Side-chain replacements in an antibody Fv against a Marinobacter antitoxin

The target is the antitoxin Xre/MbcA/ParS-like toxin-binding domain-containing protein from Marinobacter.

Target sequence (residues cited without a prefix): MSGQTRSLEEEQAAARKAVIEAFDGDAELAESWLNQPIKAIGNEKPIDLMNSLERIRILRGLIKKLEQRL

Starting Fv (heavy chain H: and light chain L:, each numbered sequentially): VH: QVQLVQSGGEVKKPGASVKVSCKASGYRATIPGISWVRQAPGQGLEWMGWIDSDDGETNYEQKFQGRVTMTTDTSTGTAYMELRSLTSDDTAVYYCARIYDLLWKPRAFFLMNVWGQGTTVTVSS VL: DIQLTQSPDSLAVSLGERATINCKSSQSLLDSDSGYNLLAWYQQKPGQPPKLLIYWANKLKSGVPDRFSGSGSGTDFTLTISSLQAEDVAVYYCQQTLEEPYTFGGGTKVDIK

Co-folded model of the target and the binder:
């Protein structure tokens, strides 16, 4: 809704925080996941999606699946 | 907090089937990947297999292939393990456990970090 | 199949002393894709489900006391409890996740001497 967006650096930091939270606060698991190829994105690494605001939105969608609740 | 709540204990006769349920609480959309592990009385842990709730991929330990079916019901947030053609050797506590990474199944992330309380299945003639 | 052999089958250790548990794999557990050794340690107290303690051979799971540590690589792995506490009385299992079936070791029972 807002026309305002956060900087790339702010979105990168938010994405890292979200991955860490998805792994129950385990930063080492989170960093390892960011650096491993993922089948769901054609065997690209999640960290490689952090290079633009457009691609970070894809990454945040993946992170939401890691955080899924019923 | 994520919790896994399993169905109650069961007593079965040889040749019957059992279907154990594992309901995830605290999840909103889908259940996580679920691994099943059993433990006969006084014995160690025995891995049975696992299921990915996103694509339904299952991987069974060979000794159970043909006798086990693992399924999920995303509308209820429940995983199921059905074991058929029961014998007394199947008497055990059956556990479900959450594994990480529903999006990618790298073996490095196969970590059973949340466990259900266990379901005792007794097979007696 | 990868076989895991734990030793000893049981041990009794005085309160506050060091407990050492070994797990030997029939083949290397080094995962060339990740660079980690895919061995985990689980604790199971009587009447309870197992609890993950250590993953990737030497990484302590969040919330686990730092008296627990894991070491080893390739085929030989060790779980160490540096100062045994009463609540550490349990059976400890290693598990490999390099290839299916993801086998467990036979377990090591730890008691207070």
């Amino acid at each position: 809704m807002s026309g305002q967006t956060r900087s790339l650096e702010e979105e990168q930091a938010a994405a890292r925080k979200a991955v860490i939270e998805a792994f129950d606060g385990d930063a080492e698991l989170a960093e390892s996941w960011l650096n491993q190829p993922i089948k769901a994105i054609g065997n690209e690494k999640p960290i490689d999606l952090m290079n633009s605001l457009e691609r970070i939105r894809i990454l945040r969608g993946l992170i939401k699946k890691l955080e899924q609740r019923l | 907090q994520v919790q896994l709540v399993q169905s109650g204990g069961e007593v079965k006769k040889p040749g019957a089937s059992v279907k154990v349920s594992c309901k995830a609480s605290g999840y909103r959309a889908t259940i996580p990947g679920i691994s099943w592990v059993r433990q006969a009385p006084g014995q160690g842990l025995e891995w049975m297999g696992w299921i990915d709730s996103d694509d339904g991929e299952t991987n069974y330990e060979q000794k159970f292939q043909g006798r086990v079916t693992m399924t999920t019901d995303t509308s209820t947030g429940t995983a199921y393990m059905e074991l058929r053609s029961l014998t007394s050797d199947d008497t055990a506590v059956y556990y479900c456990a959450r594994i990480y990474d529903l999006l990618w199944k790298p073996r490095a992330f196969f970590l059973m970090n949340v466990w259900g309380q266990g379901t005792t299945v007794t097979v007696s003639s | 199949d990868i076989q895991l052999t734990q030793s000893p089958d049981s041990l009794a250790v005085s309160l506050g002393e060091r407990a050492t548990i070994n797990c030997k794999s029939s083949q290397s557990l080094l995962d060339s894709d990740s660079g980690y050794n895919l061995l985990a340690w689980y604790q199971q107290k009587p009447g309870q489900p197992p609890k993950l303690l250590i993953y990737w051979a030497n990484k302590l799971k969040s919330g686990v006391p730092d008296r627990f540590s894991g070491s080893g690589s390739g085929t030989d792995f060790t779980l160490t409890i540096s100062s045994l506490q009463a609540e550490d009385v349990a059976v400890y299992y290693c598990q490999q996740t390099l290839e299916e079936p993801y086998t467990f070791g036979g377990g090591t029972k730890v008691d207070i001497k």

All structures and binding effects described here are computed predictions, not experimental findings.

1. The H:G26A/H:T30V/H:R98F variant, modelled in complex with the target, is seemingly a weaker binder than the starting Fv. In the parent sequence, H:Gly26 and H:Thr30 of CDR-H1 graze the target's C-terminus, while H:Arg98 of CDR-H3 forms a salt bridge with Asp24. Phenylalanine cannot supply that charge, but the candidate has no reliable pose, so the cause remains open.

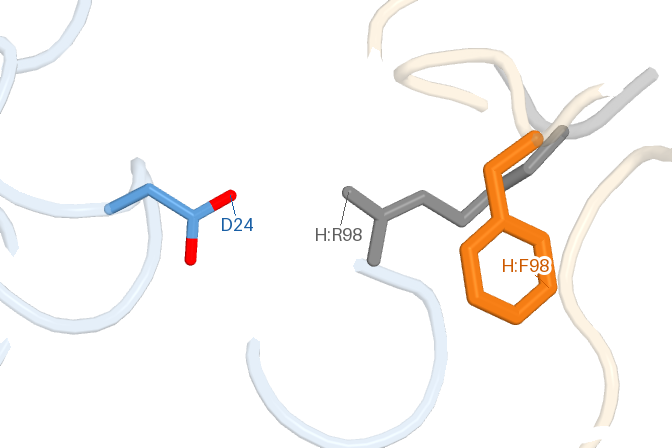
H:R98F beside Asp24, with the old side chain in gray, the new one in orange and the target in blue. Throughout, dashed lines are the polar contacts of just the one model drawn; the discussion ignores those that don't recur across predictions.

2. H:R28W/H:W104M/L:Y55D — predicted call: worse. H:Arg28 in CDR-H1 makes backbone hydrogen bonds with Arg69 and Leu70. H:Trp104 in CDR-H3 lies along the Gln36–Lys39 loop, and framework residue L:Tyr55 touches Asp26 and Leu29. The replacements remove aromatic surface at H:104 and L:55 and may bring like charges together at Asp26, though no dependable pose emerges to support either explanation.

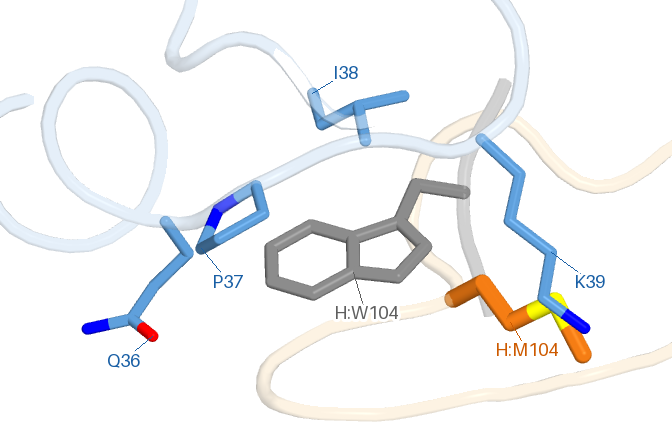
H:W104M with Gln36, Pro37, Ile38 and Lys39.

3. With L:Y55W assessed alone, the binder is predicted to underperform the parent sequence. Tyrosine hydrogen-bonds to Asp26 and rests against Leu29. Tryptophan is bulkier and lacks the hydroxyl, so it plausibly fits this mixed polar and nonpolar spot less well. Its own contacts are unknown because the modelled pose is uncertain.

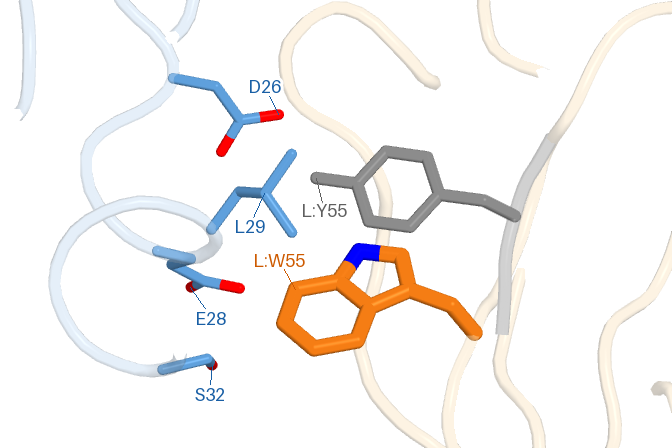
L:Y55W with Asp26, Glu28, Leu29 and Ser32.

4. H:L102P/H:F109Y/L:Y36K is worth a look, because it is predicted to improve binding greatly. In CDR-H3, H:Tyr109 keeps the phenylalanine's packing on Phe23, Leu29 and Trp33, and adds hydrogen bonds to Ser32 and the backbone of Leu29 and Trp33. H:Pro102 packs on Trp33, whereas the leucine only brushed Leu66 and Gln68. L:Lys36 in CDR-L1, like the tyrosine before it, makes little contact. The pose shifts, and H:Asp52 pairs with Arg69. The added hydroxyl and a stiffer loop may both help, but their effects cannot be separated. This candidate becomes the parent sequence.

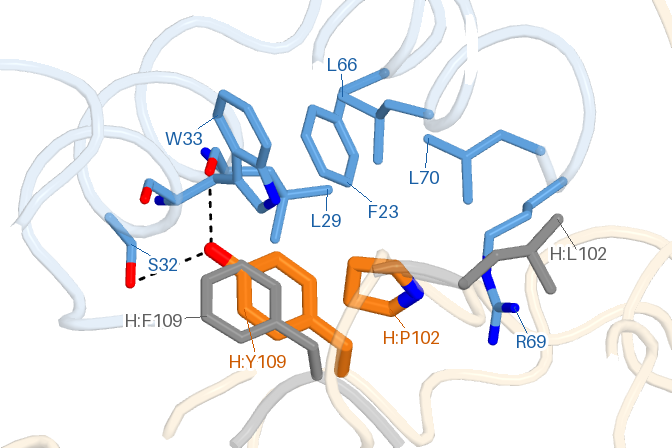
H:F109Y and H:L102P with Phe23, Leu29, Ser32, Trp33, Leu66, Arg69 and Leu70.

5. The H:Y100L variant, modelled with the target, is seemingly a stronger binder. The CDR-H3 tyrosine packed on Phe23, Asp24, Leu29 and Leu70 and hydrogen-bonded to Asp24; leucine instead meets Leu66, Arg69 and Leu70. As the pose shifts, H:Leu103 gains a backbone hydrogen bond with Ala40, while the H:Arg98–Asp24 and H:Asp52–Arg69 salt bridges disappear. The smaller side chain may let the loop settle better, outweighing those losses. The replacement is carried forward.

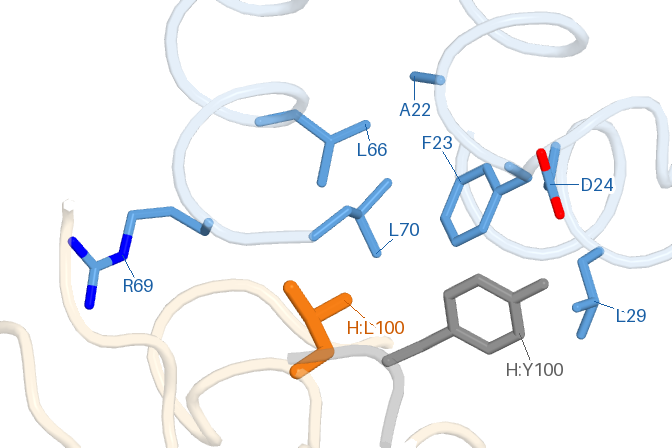
H:Y100L with Ala22, Phe23, Asp24, Leu29, Leu66, Arg69 and Leu70.

6. H:P106K — predicted call: much worse. This CDR-H3 proline nestles against Trp33, Gln36 and Ile38, whereas lysine only skims Gln36. The pose moves, and H:Leu100 parts from Leu66 and Arg69. Proline probably supplies both a compact nonpolar surface and a backbone restraint that a flexible, charged residue cannot.

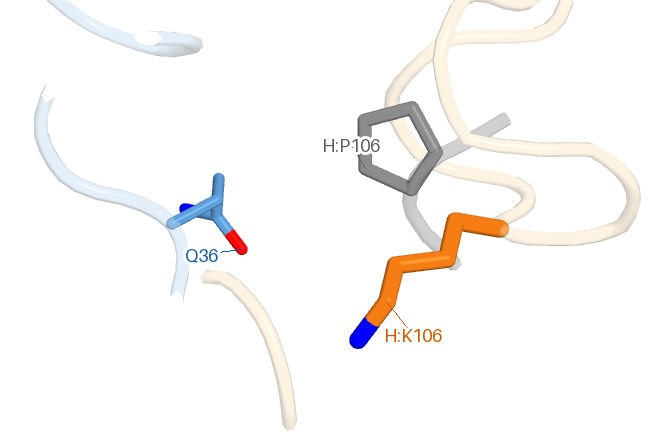
H:P106K near Gln36, with the old binder laid onto the new pose.

7. With H:T30G/H:I99V/L:E99S in place, the binder is expected to underperform the parent sequence. H:Thr30 and H:Ile99 lightly touch Arg69, the threonine also reaching Gln68, and their smaller successors make no lasting contact. L:99 in CDR-L3 has none before or after. H:Tyr27 even gains hydrogen bonds to the target's backbone, so the contacts do not readily explain the decline.

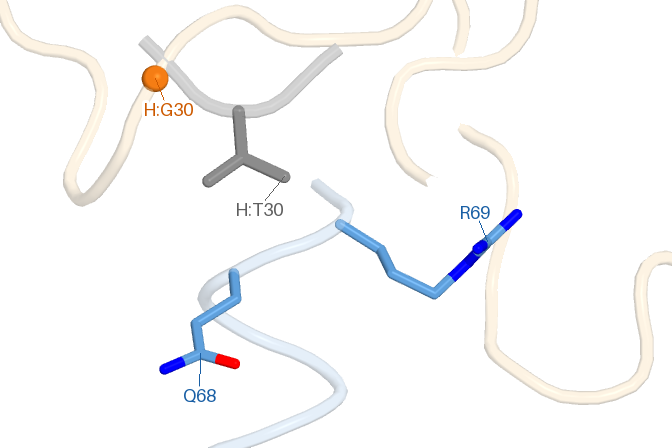
H:T30G with Gln68 and Arg69.

8. H:L100F/H:L103F/L:S62N merits attention, because it is predicted to impair binding severely. H:Phe100 turns from Leu66 and Arg69 toward Phe23 and Leu29, much like the earlier tyrosine. H:Phe103 abandons Lys39 and the Ala40 backbone bond for Trp33 and the C-terminal helix, and H:Trp104 loses its hold on Trp33, Lys65 and Leu66. L:Asn62 in CDR-L2 newly brushes Asp24–Asp26. The added rings seem to rearrange CDR-H3 unfavorably, although no replacement is isolated.

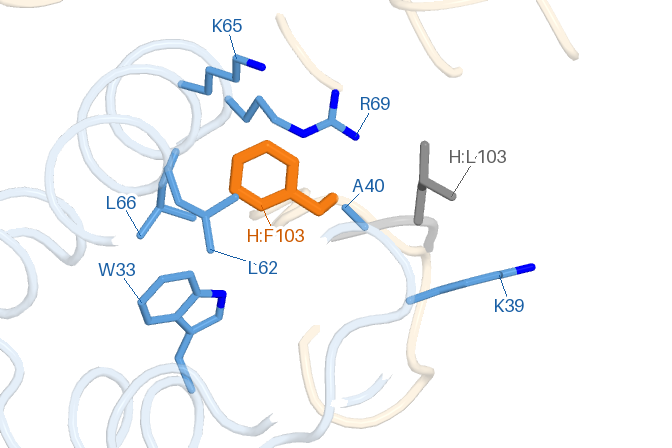
H:L103F with Trp33, Lys39, Ala40, Leu62, Lys65, Leu66 and Arg69.

9. The H:L103D/H:K105F variant, modelled in the complex, is seemingly a far stronger binder. Where leucine packed on Lys39, H:Asp103 forms a salt bridge with it, and makes backbone hydrogen bonds with both Lys39 and Ala40. H:Lys105 hardly reached Pro37 and Ile38, but H:Phe105 sits among Phe23, Trp33, Leu66, Arg69 and Leu70. H:Leu100 and H:Trp104 give up Leu66, while H:Arg28 and H:Arg98 bond to the backbone of Glu67 and Arg69, respectively. Charge pairing and burial of a ring in a largely hydrophobic pocket probably both contribute. This candidate is the new parent sequence.

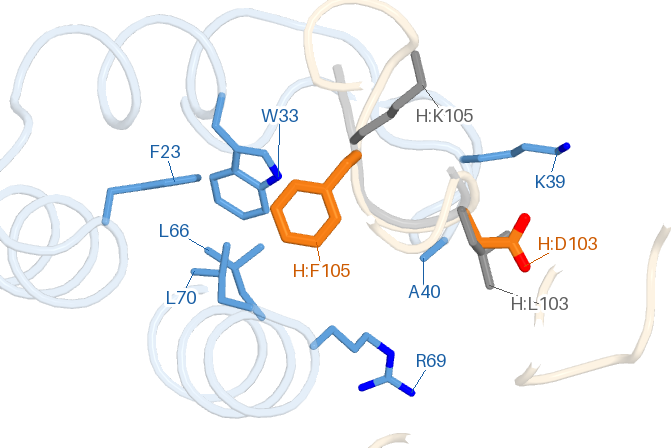
H:L103D and H:K105F with Phe23, Trp33, Lys39, Ala40, Leu66, Arg69 and Leu70.

10. H:Y109W/L:W56F — predicted call: much worse. H:Trp109 still packs on Phe23, Leu29 and Trp33 but lacks the tyrosine's hydrogen bonds to the target's backbone. In CDR-L2, the smaller L:Phe56 keeps Leu29 and loses Glu28. The H:Arg28 and H:Arg98 backbone contacts also lapse. The result fits a role for the tyrosine hydroxyl, though either replacement could be responsible.

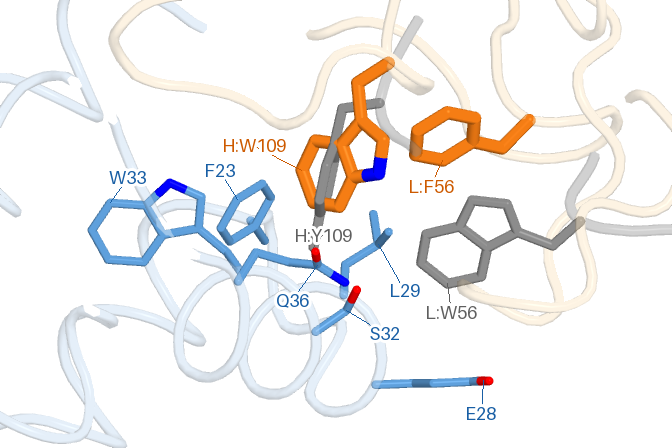
H:Y109W and L:W56F with Phe23, Glu28, Leu29, Ser32, Trp33 and Gln36.

11. When L:K36A is assessed, the binder is predicted to fall short of the parent sequence. In the current pose L:Lys36 forms a salt bridge with Glu28, whereas alanine makes no steady contact. The L:Lys59–Asp26 salt bridge goes too, and hydrogen bonds gained by H:Tyr109 and L:Tyr55 apparently do not compensate. Positive charge seems useful opposite this acidic patch.

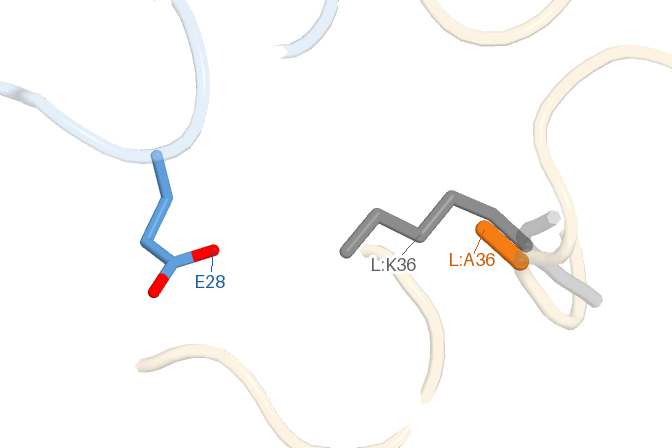
L:K36A with Glu28.

12. H:F105W/H:A108V deserves a look, because it is predicted to weaken binding sharply. H:Phe105 occupies the pocket around Phe23, Trp33 and Leu66, and H:Ala108, also in CDR-H3, just touches Gln36. Both replacements add bulk and could crowd the interface, but without a trustworthy pose this remains conjecture.

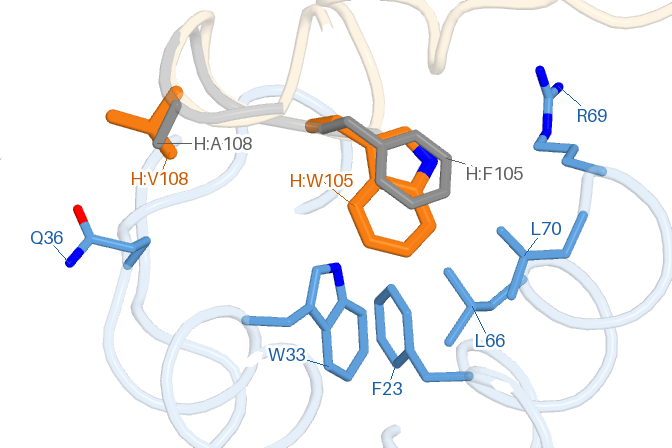
H:F105W and H:A108V with Phe23, Trp33, Gln36, Leu66, Arg69 and Leu70.

13. The H:F105I/L:D31G variant, modelled with the target, is seemingly a far weaker binder. Isoleucine retains Phe23 and Leu70 but misses Trp33, Leu66 and Arg69. In CDR-L1, glycine drops the aspartate's faint contact with Gln36. An underfilled pocket is the likelier cause, suggesting that shape matters alongside hydrophobicity, though the glycine may contribute.

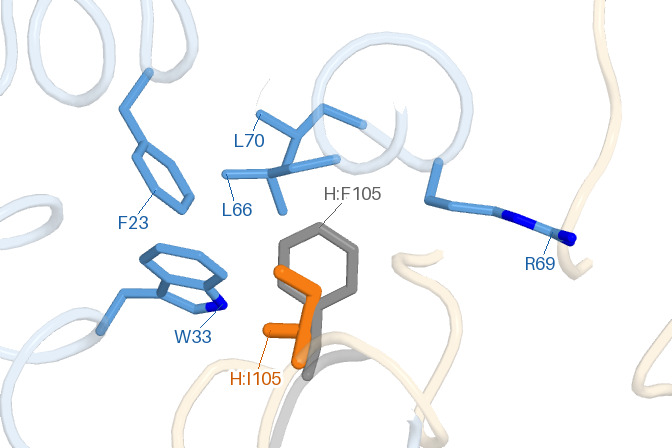
H:F105I with Phe23, Trp33, Leu66, Arg69 and Leu70.

14. H:D101H/H:A108V — predicted call: much worse. H:Asp101 in CDR-H3 forms a salt bridge with Arg69, and histidine makes no persistent contact. H:Val108 only grazes Ser32 and Gln36. The lost charge pair is a natural explanation, but the valine also appears in candidate 12 and cannot be cleared.

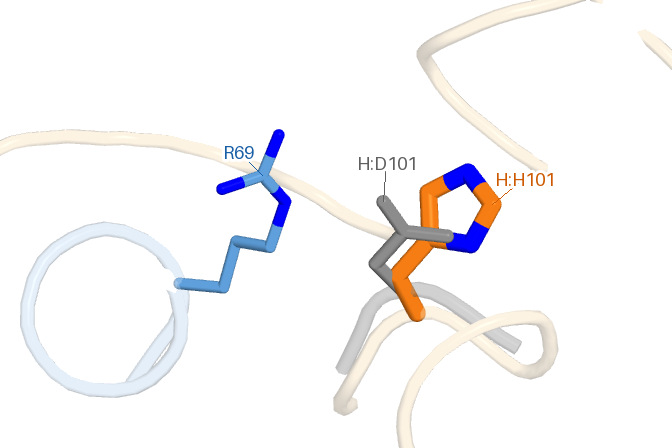
H:D101H with Arg69.

15. With H:T30M/H:F105E assessed, the binder is expected to perform far below the parent sequence. H:Thr30 packs on Arg69, and H:Phe105 fills the hydrophobic pocket. Burying a carboxylate there should be costly, but no pose is modelled with confidence, and the methionine's share is unknown.

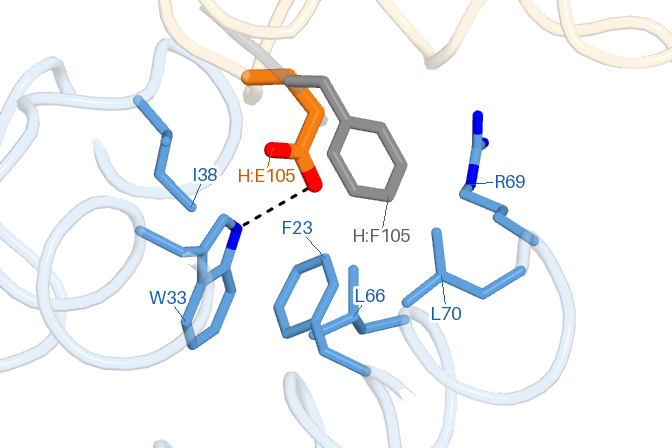
H:F105E with Phe23, Trp33, Ile38, Leu66, Arg69 and Leu70.

The best design is candidate 9, which carries H:Y100L/H:L102P/H:L103D/H:K105F/H:F109Y/L:Y36K. Its interface is modelled with confidence, and it is predicted to bind far better than the starting Fv.

Final sequence: VH: QVQLVQSGGEVKKPGASVKVSCKASGYRATIPGISWVRQAPGQGLEWMGWIDSDDGETNYEQKFQGRVTMTTDTSTGTAYMELRSLTSDDTAVYYCARILDPDWFPRAYFLMNVWGQGTTVTVSS VL: DIQLTQSPDSLAVSLGERATINCKSSQSLLDSDSGKNLLAWYQQKPGQPPKLLIYWANKLKSGVPDRFSGSGSGTDFTLTISSLQAEDVAVYYCQQTLEEPYTFGGGTKVDIK

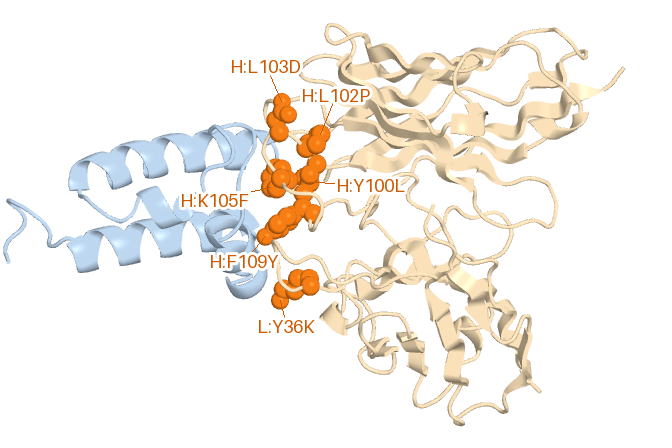
The final complex, with the target in pale blue, the binder in pale orange and side chains that differ from the start as orange spheres.

The predictions favor an interface carried by CDR-H3. Phenylalanine at H:105 fills the pocket of Phe23, Trp33, Leu66 and Leu70, and tyrosine at H:109 combines ring packing with hydrogen bonds to the target's backbone. Around them, the models favor leucine over an aromatic ring at H:100 and proline at H:106, with H:Pro102 retained and H:Trp104 against Ala40, Leu62 and Lys65.

Complementary charges surround this core: H:Asp101 and H:Asp54 face Arg69, H:Asp103 faces Lys39, and L:Lys36 and L:Lys59 face the Asp26/Glu28 patch. L:Tyr55 and L:Trp56 cover Leu29. The predictions argue against removing these charge pairs, enlarging the rings at L:55, H:105 or H:109, underfilling the H:105 pocket, or placing charge at H:105 or H:106. The evidence is most direct for H:100, H:106, L:36 and L:55, where replacements are made singly.